# Reading an antibody interface on a Polynucleobacter HicB family protein

The target, a HicB family protein from Polynucleobacter (possibly one domain of it): MPQYPAKLTKDGSNILVTFRDVPEAITFGANEKEALENAVDALETGLSLYIDCGKDWPKPSTKMDCERLVFTSNKFVTIKSKLKHDRE

The starting antibody Fv: VH: EVQLVQSGAEVKKPGASVKVSCKASGYTFTDAFIHWVRQAPGQGLEWIGYIIVKYGRSTYARKFQGRVTMTADTSTSTVYMELSSLRSEDTAVYYCARSDFNTPTILDYWGQGTLVTVSS VL: DVQVTQSPSSLSASVGDRVTITCRSSQSLLDSDGINYLSWYLHKPGKAPQLLIYEASNRESGVPDRFSGSGSGTDFTLTISSLQPEDFATYYCQQTYRSFFTFGQGTKVEIK

Modelled complex:
């Protein structure tokens, strides 16, 4: 399962989640738990853009100390690979 | 007073792109999210996505991924939404709406709307 | 994605009536911070939408107190305690839970 480093940034009342390898994936939460839960959806949606355009997913970078790893679900990877193949 | 003033109506052919502007005033431009929402004739409201102005980063609804791009120009306090590969079902009134940076889920001020018509 | 469904799709009522509109979510909108991520909007033809209620039950500034929101989790209600002629409009709930927001299909309120 691909995993991508995410940066969590507290700014005001939000914890912002960004992915330097998947700039299309961004979200926020009121706290770290919500932000990380939202990050899975954001990452999967951002990666779906690449499949829709016939592109490979970005190569994950090595995690920096200030980052958290976010995993895509195994079901997401399997379903999206089938959909890309069927469309080709 | 908070105001969002949008660009004028557009008529486009299928396959073209449209870029709608939303000029903000009455608050610190970077302290907000700008959302885009549309309403097709006879239909309800449909959320397109938002841009986090301070970061220049956007989230788009799944339906619009790959066709929509949102940008912000802090020098003119203006957000843009560009929708590409237009189809007749993209005919709608497009609204921008603001949420305060600290309450991003609350769309408290809205632009007047921009009619985009896509026809052959 | 979280979906929200309004009921009814339309209704007719007289000035002075109590009107209730329901919004049901496909999953709970109550997050760990104790907040229900649901808003209500009013939309009239030719006008921009107007925020009425945020976080399920908070009335936006300038909104008349005849408008109230209630509910938690998956079931939410907008109540107009005494319908006025200016309340002829379409009402939308919006969920803002997680990454992707969605509106309900709308409820058209027609005054008899």
């Amino acid at each position: 399962m691909p995993q991508y480093p995410a940066k969590l940034t507290k700014d005001g009342s939000n914890i912002l989640v960004t992915f330097r390898d998947v700039p299309e994936a961004i979200t926020f939460g009121a706290n770290e738990k919500e932000a990380l839960e939202n990050a899975v959806d954001a990452l999967e949606t951002g990666l779906s853009l690449y499949i829709d355009c016939g592109k490979d997913w970005p190569k994950p970078s090595t995690k920096m100390d200030c980052e958290r790893l976010v995993f895509t679900s195994n079901k997401f990877v399997t379903i999206k690979s089938k959909l890309k193949h069927d469309r080709e | 007073e908070v105001q969002l003033v949008q660009s004028g109506a557009e008529v486009k052919k299928p396959g073209a792109s449209v870029k709608v502007s939303c000029k903000a005033s009455g608050y610190t431009f970077t302290d907000a999210f700008i959302h885009w929402v549309r309403q097709a004739p006879g239909q309800g409201l449909e959320w397109i996505g938002y841009i986090i102005v301070k970061y220049g980063r956007s989230t788009y609804a799944r339906k619009f991924q790959g066709r929509v791009t949102m940008t912000a120009d802090t020098s003119t306090s203006t957000v843009y939404m560009e929708l590409s590969s237009l189809r007749s079902e993209d005919t709608a009134v497009y609204y921008c709406a603001r949420s305060d940076f600290n309450t991003p889920t609350i769309l408290d001020y809205w632009g007047q709307g921009t009619l985009v018509t896509v026809s052959s | 994605d979280v979906q929200v469904t309004q009921s009814p799709s339309s209704l007719s009522a007289s000035v002075g009536d109590r009107v209730t509109i329901t919004c049901r979510s496909s999953q709970s909108l109550l997050d760990s911070d104790g907040i229900n991520y649901l808003s209500w909007y009013l939309h009239k033809p030719g006008k921009a939408p107007q925020l009425l209620i945020y976080e399920a039950s908070n009335r936006e500034s300038g909104v008349p107190d005849r408008f109230s929101g209630s509910g938690s989790g998956t079931d939410f209600t907008l109540t107009i305690s005494s319908l006025q002629p200016e309340d002829f409009a379409t009402y939308y709930c919006q969920q803002t839970y997680r990454s992707f927001f969605t509106f309900g299909q709308g409820t058209k309120v027609e005054i008899k």

Binder residues carry H: or L: for heavy or light chain, and unprefixed residues are the target's. Numbering is sequential along each chain.

The site has two faces. The heavy chain mostly covers strands bearing D11, N14, L16, I26 and F28, plus the loop at S13. The light chain meets a helical stretch that runs from acidic E34 and E37 through N38 and D41 to T45 and L49.

All structures and outcomes here are model predictions, so experiments could tell a different story. Each mutant is compared with the parent, meaning the best design so far.

## The heavy loops around D11 and N14

With H:K54P and H:N102G, predicted affinity for the target falls. In the parent, H:K54 forms a salt bridge with D11, and H:N102 hydrogen bonds to the S13 backbone. Neither replacement can supply those side-chain interactions, and both could alter loop shape. The mutant has no reliable modelled placement, and the two effects cannot be separated.

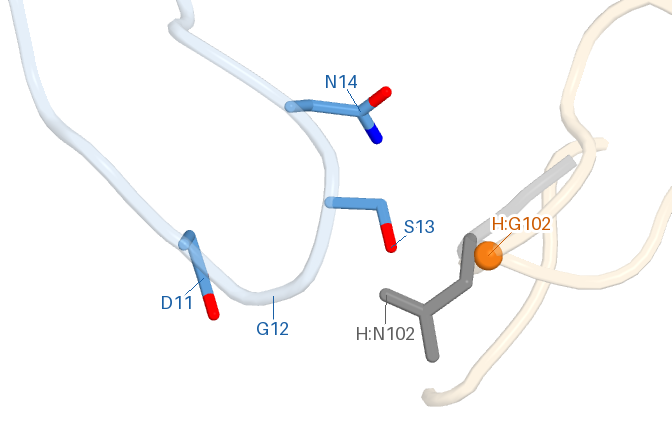
H:N102G overlaid on the parent's pose near D11, S13 and N14, with the old side chain gray, the new one orange and target residues blue. These views use one predicted model apiece and draw its polar contacts as dashes; the text follows the consensus of the predictions, so the two can differ.

Let's talk about H:F101S. It helps predicted binding, and this mutant becomes the parent. This CDR-H3 position keeps its backbone hydrogen bond to N14 but no longer presses a ring against D11, which may leave that carboxylate better solvated. Farther off, framework residue H:R62 trades its bond to T45 for a hydrogen bond to S48, contact with L49 and a salt bridge with D52, so the benefit may be partly indirect.

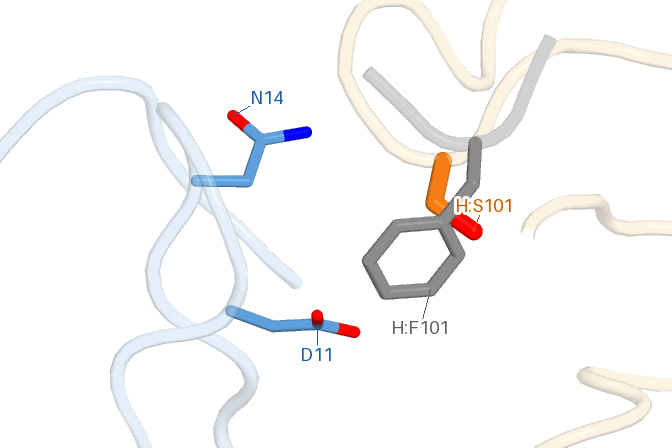
H:F101S beside target D11 and N14.

## CDR-L3 against the helix

Looking at L:R98N, the computed verdict is strongly unfavorable. The parent's arginine hydrogen bonds to N38 and lies against D41, whereas the mutant cannot be placed with confidence. Asparagine is shorter and neutral, so it probably lacks the reach and charge that suit this acidic helix.

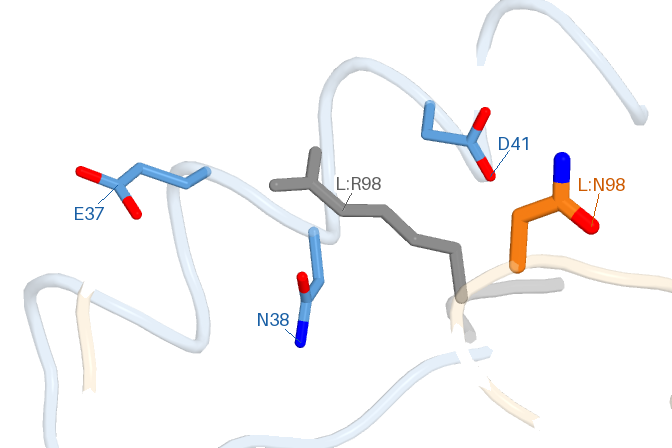
L:R98N overlaid on the parent's pose, with target E37, N38 and D41.

Introduced into the parent, L:F100T gives a predicted affinity that is badly compromised. The phenylalanine rests on T45, and no dependable bound arrangement emerges without it. A small, partly polar threonine presumably cannot cover the same surface.

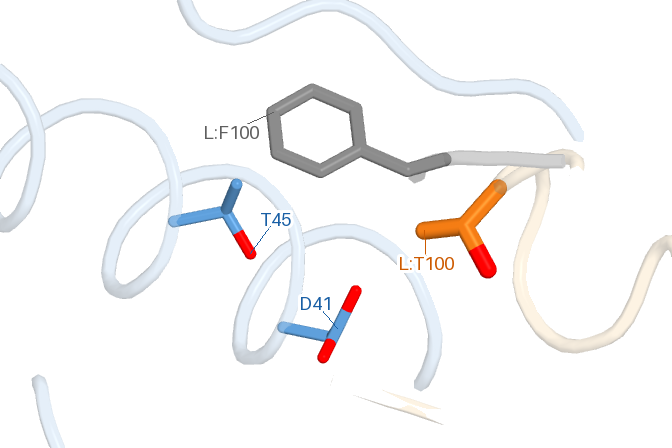
L:F100T overlaid on the parent's pose near target D41 and T45.

## The F28 patch and the acidic helix

The mutant bearing H:Y50F and H:S101M is predicted to perform like the parent, which stays. Phenylalanine keeps the CDR-H2 contact with F28, suggesting that the tyrosine hydroxyl is dispensable. Methionine retains the backbone bond to N14 and touches D11, so position 101 apparently need not be tiny.

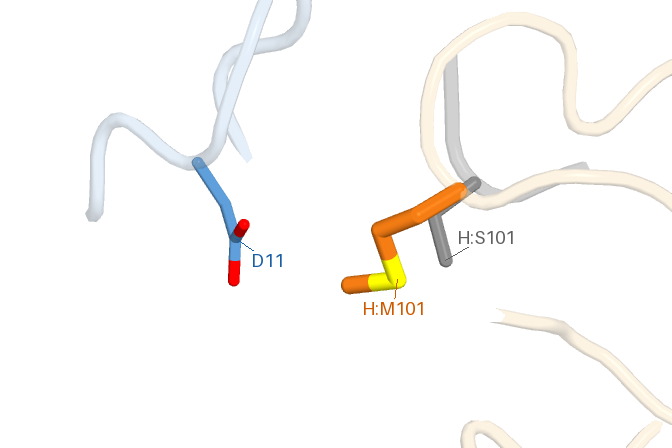
H:S101M next to target D11.

H:Y50L appears to impair modelled binding severely. The tyrosine ring sits against F28, while the leucine mutant has no trustworthy pose. Since phenylalanine is tolerated in the previous pair, the likely requirement is a flat aromatic surface, which hydrophobicity alone does not replace.

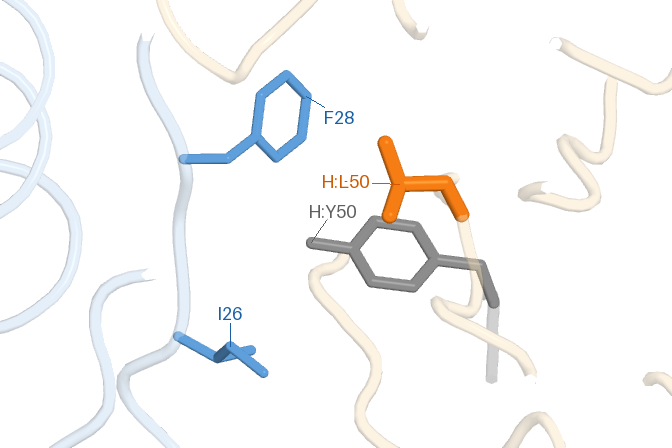
H:Y50L with target I26 and F28.

With L:D31S and L:R98K, predicted affinity rises, and both changes carry forward. In CDR-L1, L:D31 holds a negative charge near E34 and E37, whereas serine is neutral and just grazes E34. Lysine loses arginine's bond to N38 and only brushes D41. Relief of charge repulsion is the more plausible explanation, although neither change is tested alone.

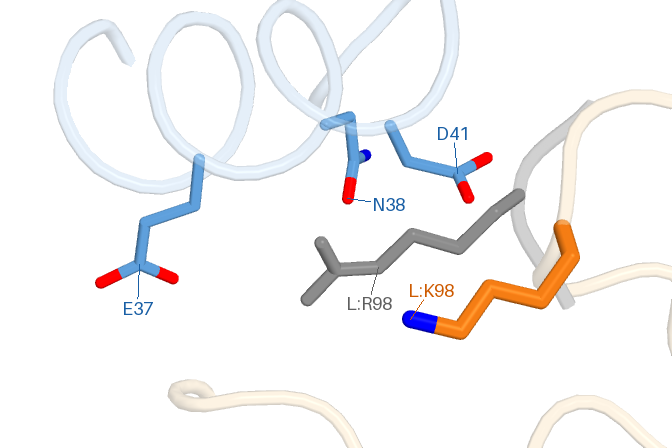
L:R98K facing target E37, N38 and D41.

Now take H:F33W, in CDR-H1. It doesn't appreciably change predicted binding, and the parent stands. Tryptophan still meets F28 and adds a hydrogen bond to D11. However, H:K54 loses its salt bridge to D11 and H:Y50 loses contact with F28, so gains and losses may cancel.

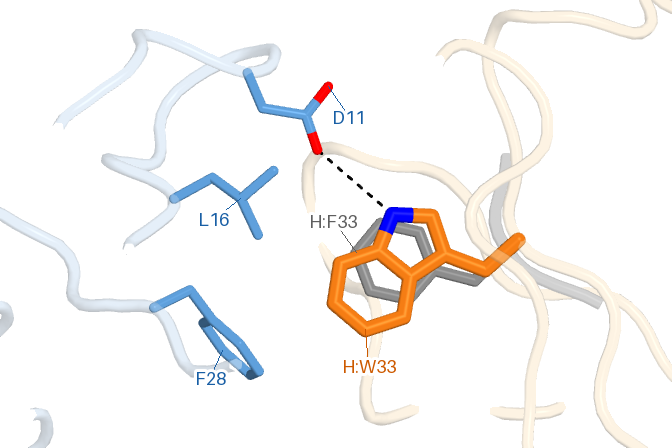
H:F33W among target D11, L16 and F28.

For H:F33Y together with L:K98R, the computed verdict is favorable, making this the new parent. Tyrosine keeps the ring contact with F28. The restored arginine regains its hydrogen bond to N38 and lies along N38 and D41, though elsewhere the H:K54 salt bridge disappears. The contacts point toward arginine, but the improvement belongs to the pair.

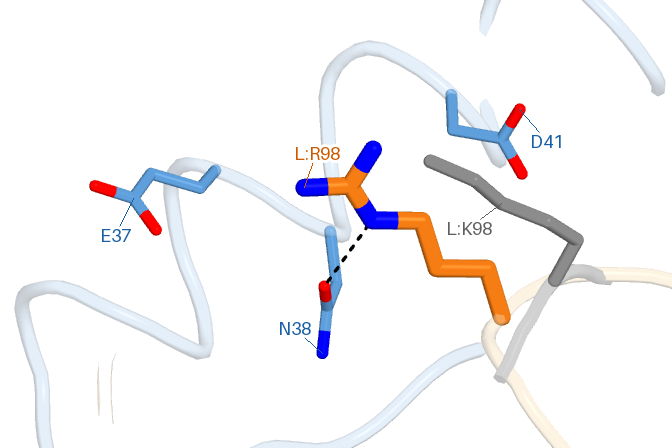
L:K98R alongside target E37, N38 and D41.

## Across CDR-L3 and CDR-H3

Placed in this parent, L:S99R gives a lower predicted affinity. Serine hydrogen bonds to D41 through both backbone and side chain. Arginine instead bonds to T45 and the backbones of E24 and I26, while neighboring L:F100 loses touch with L49. The new bonds apparently do not repay the loss of serine's close fit.

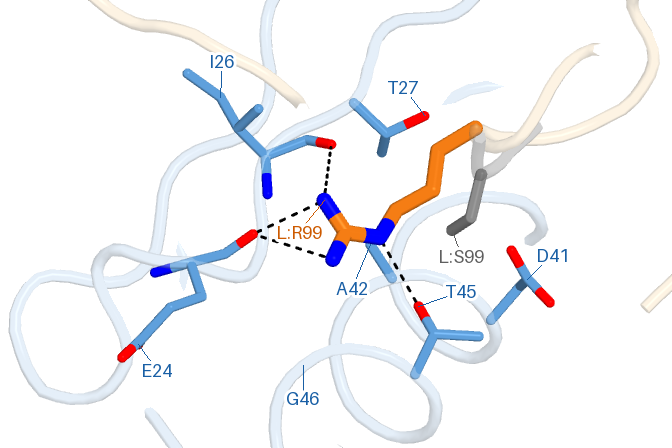
L:S99R with target E24, I26, D41, A42 and T45.

The mutant carrying H:N102D and L:Y97K roughly matches the parent in predicted binding and is not kept. Aspartate, close to asparagine in shape, preserves the hydrogen bonds to S13 and N14. Lysine bonds to N38, which tyrosine only skims, but L:R98 loses its own bond there. That looks like one donor replacing another.

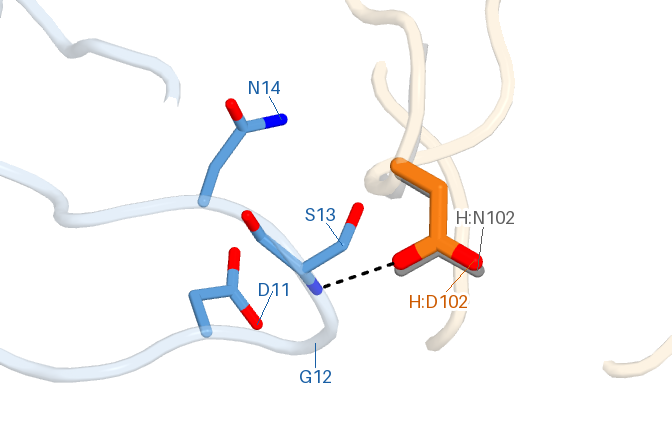
H:N102D at the target segment from D11 to N14.

H:Y33H with H:P104M appears to weaken modelled binding greatly. Histidine gains a hydrogen bond to D11 but gives up the ring contact with F28. Methionine still reaches F28, yet lacks proline's restraint on the CDR-H3 backbone. Poorer aromatic packing, a looser loop or both could be responsible.

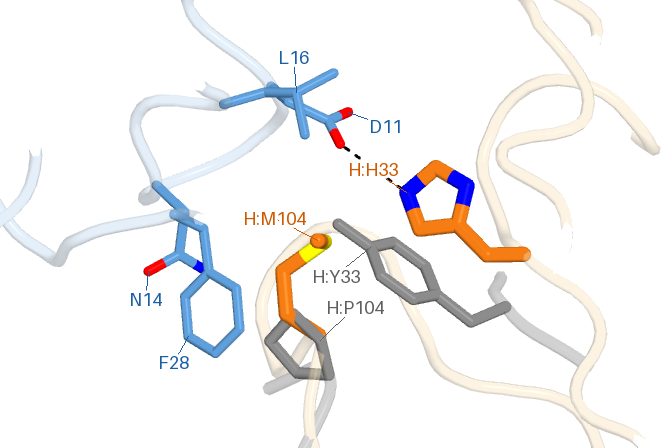
H:P104M and H:Y33H around target D11, N14, L16 and F28.

With L:F100T, this time in the current parent, predicted affinity falls. Phenylalanine here spans T45 and L49, while threonine hardly reaches T45. The H:K54 salt bridge to D11 returns without rescuing the mutant. The penalty is smaller than before, but both backgrounds suggest that this patch needs hydrophobic bulk.

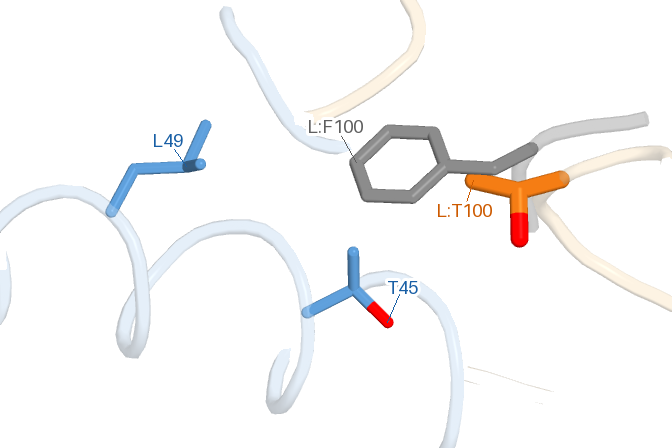
L:F100T opposite target T45 and L49.

Consider its neighbor, L:F101W. Predicted binding is about the same, so the parent is retained. The larger ring turns a glancing contact with F28 into proper packing, and the contacts do not explain why that brings no benefit.

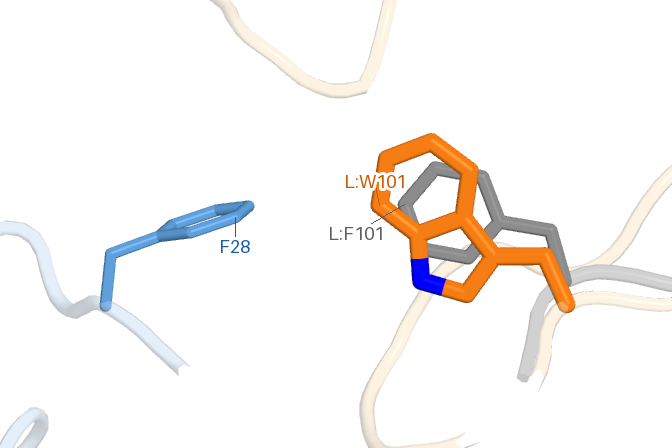
L:F101W beside target F28.

## The rim and the hydrogen-bonding loops

Looking at L:G34D, the computed verdict is neutral, and glycine stays. Neither residue makes a lasting target contact from this CDR-L1 position, which may be why an added acid is tolerated. Elsewhere, L:R98 loses its bond to N38 while the heavy chain picks up some packing.

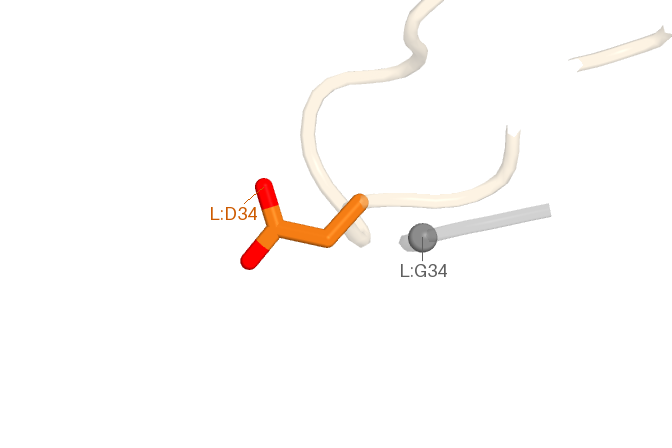
L:G34D, with no target residue near enough to draw.

Introduced together, H:T59Y and L:Y97S give a predicted affinity that is sharply reduced. The new CDR-H2 tyrosine settles against I26, and position 97 remains marginal to the interface. Meanwhile H:N102 loses some of its hydrogen bonding to S13 and N14, and H:R62 leaves L49. Either change might disturb how the Fv sits.

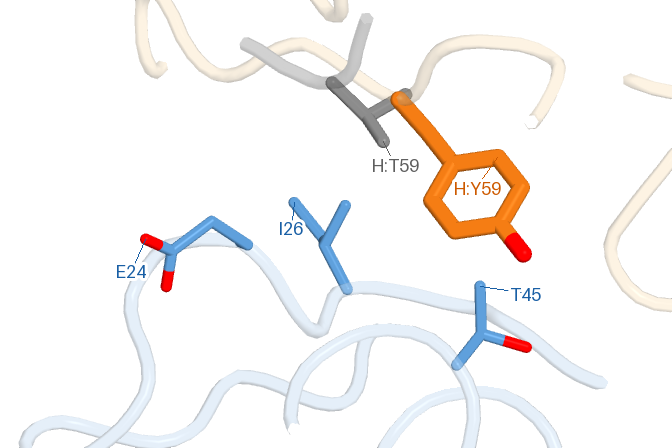
H:T59Y near target E24, I26 and T45.

The mutant bearing H:R57V is expected to bind much like the parent and does not replace it. Valine keeps the contact with I26 but drops arginine's contact with T18 and its bond to the P23 backbone. Added packing by H:Y55 and H:T59 may compensate.

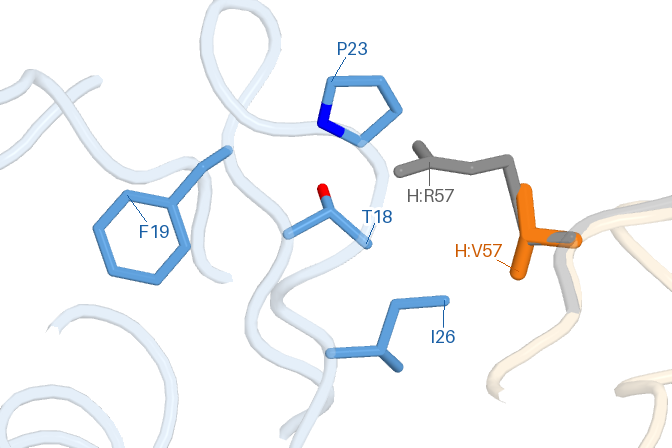
H:R57V with target T18, F19, P23 and I26.

H:N102Y plus L:R98S appears to impair predicted binding, so the parent remains. Tyrosine loses asparagine's hydrogen bonds to S13 and N14, while serine loses the bond to N38 and scarcely reaches D41. Both faces of the site give up polar contacts, and either loss could account for the result.

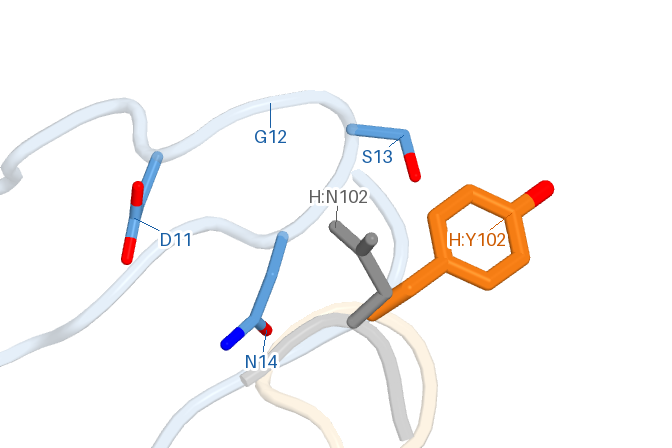
H:N102Y beside target D11, G12, S13 and N14.

## The whole interface

The best design overall carries H:F33Y, H:F101S and L:D31S, with L:R98 as in the start. It is predicted to bind far better than the starting Fv, and its modelled interface is moderately confident.

Its sequence: VH: EVQLVQSGAEVKKPGASVKVSCKASGYTFTDAYIHWVRQAPGQGLEWIGYIIVKYGRSTYARKFQGRVTMTADTSTSTVYMELSSLRSEDTAVYYCARSDSNTPTILDYWGQGTLVTVSS VL: DVQVTQSPSSLSASVGDRVTITCRSSQSLLSSDGINYLSWYLHKPGKAPQLLIYEASNRESGVPDRFSGSGSGTDFTLTISSLQPEDFATYYCQQTYRSFFTFGQGTKVEIK

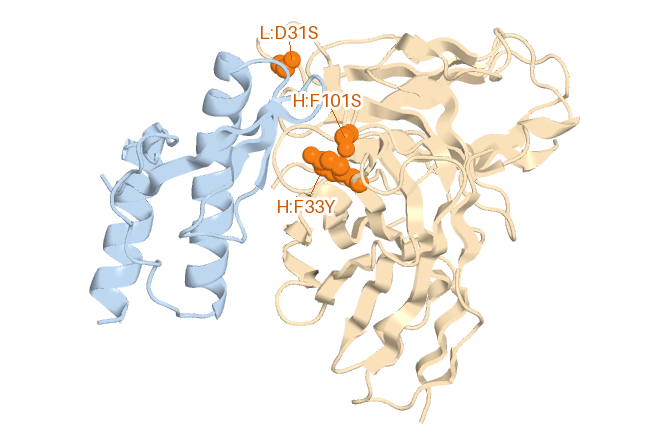
The final complex, with the target pale blue, the binder pale orange and side chains that differ from the start as orange spheres.

On the strand face, the predictions favor surrounding F28 with a sizeable aromatic at H:33, alongside H:P104 and H:T105. They also favor an aromatic at H:50, although its direct contact does not persist in the final model. At H:101, the bond to N14 comes from the backbone, and serine does better than phenylalanine. Asparagine or aspartate at H:102 maintains the bonds to S13 and N14, though the evidence at H:102 and H:104 comes only from paired changes.

On the helix, the predictions favor a long basic side chain at L:98 beside N38 and D41, a small hydrogen-bonding serine at L:99, and phenylalanine at L:100 over T45 and L49. A neutral residue at L:31 seems to suit E34 and E37, while H:R62 pairs with D52 at the other end.

They argue against putting an acid right beside those glutamates, swapping L:R98 or L:F100 for a short polar residue, or removing the ring at H:50. Be wary, too, of enlarging a side chain just to add contacts, since the extra interactions here often come with losses elsewhere and no predicted gain.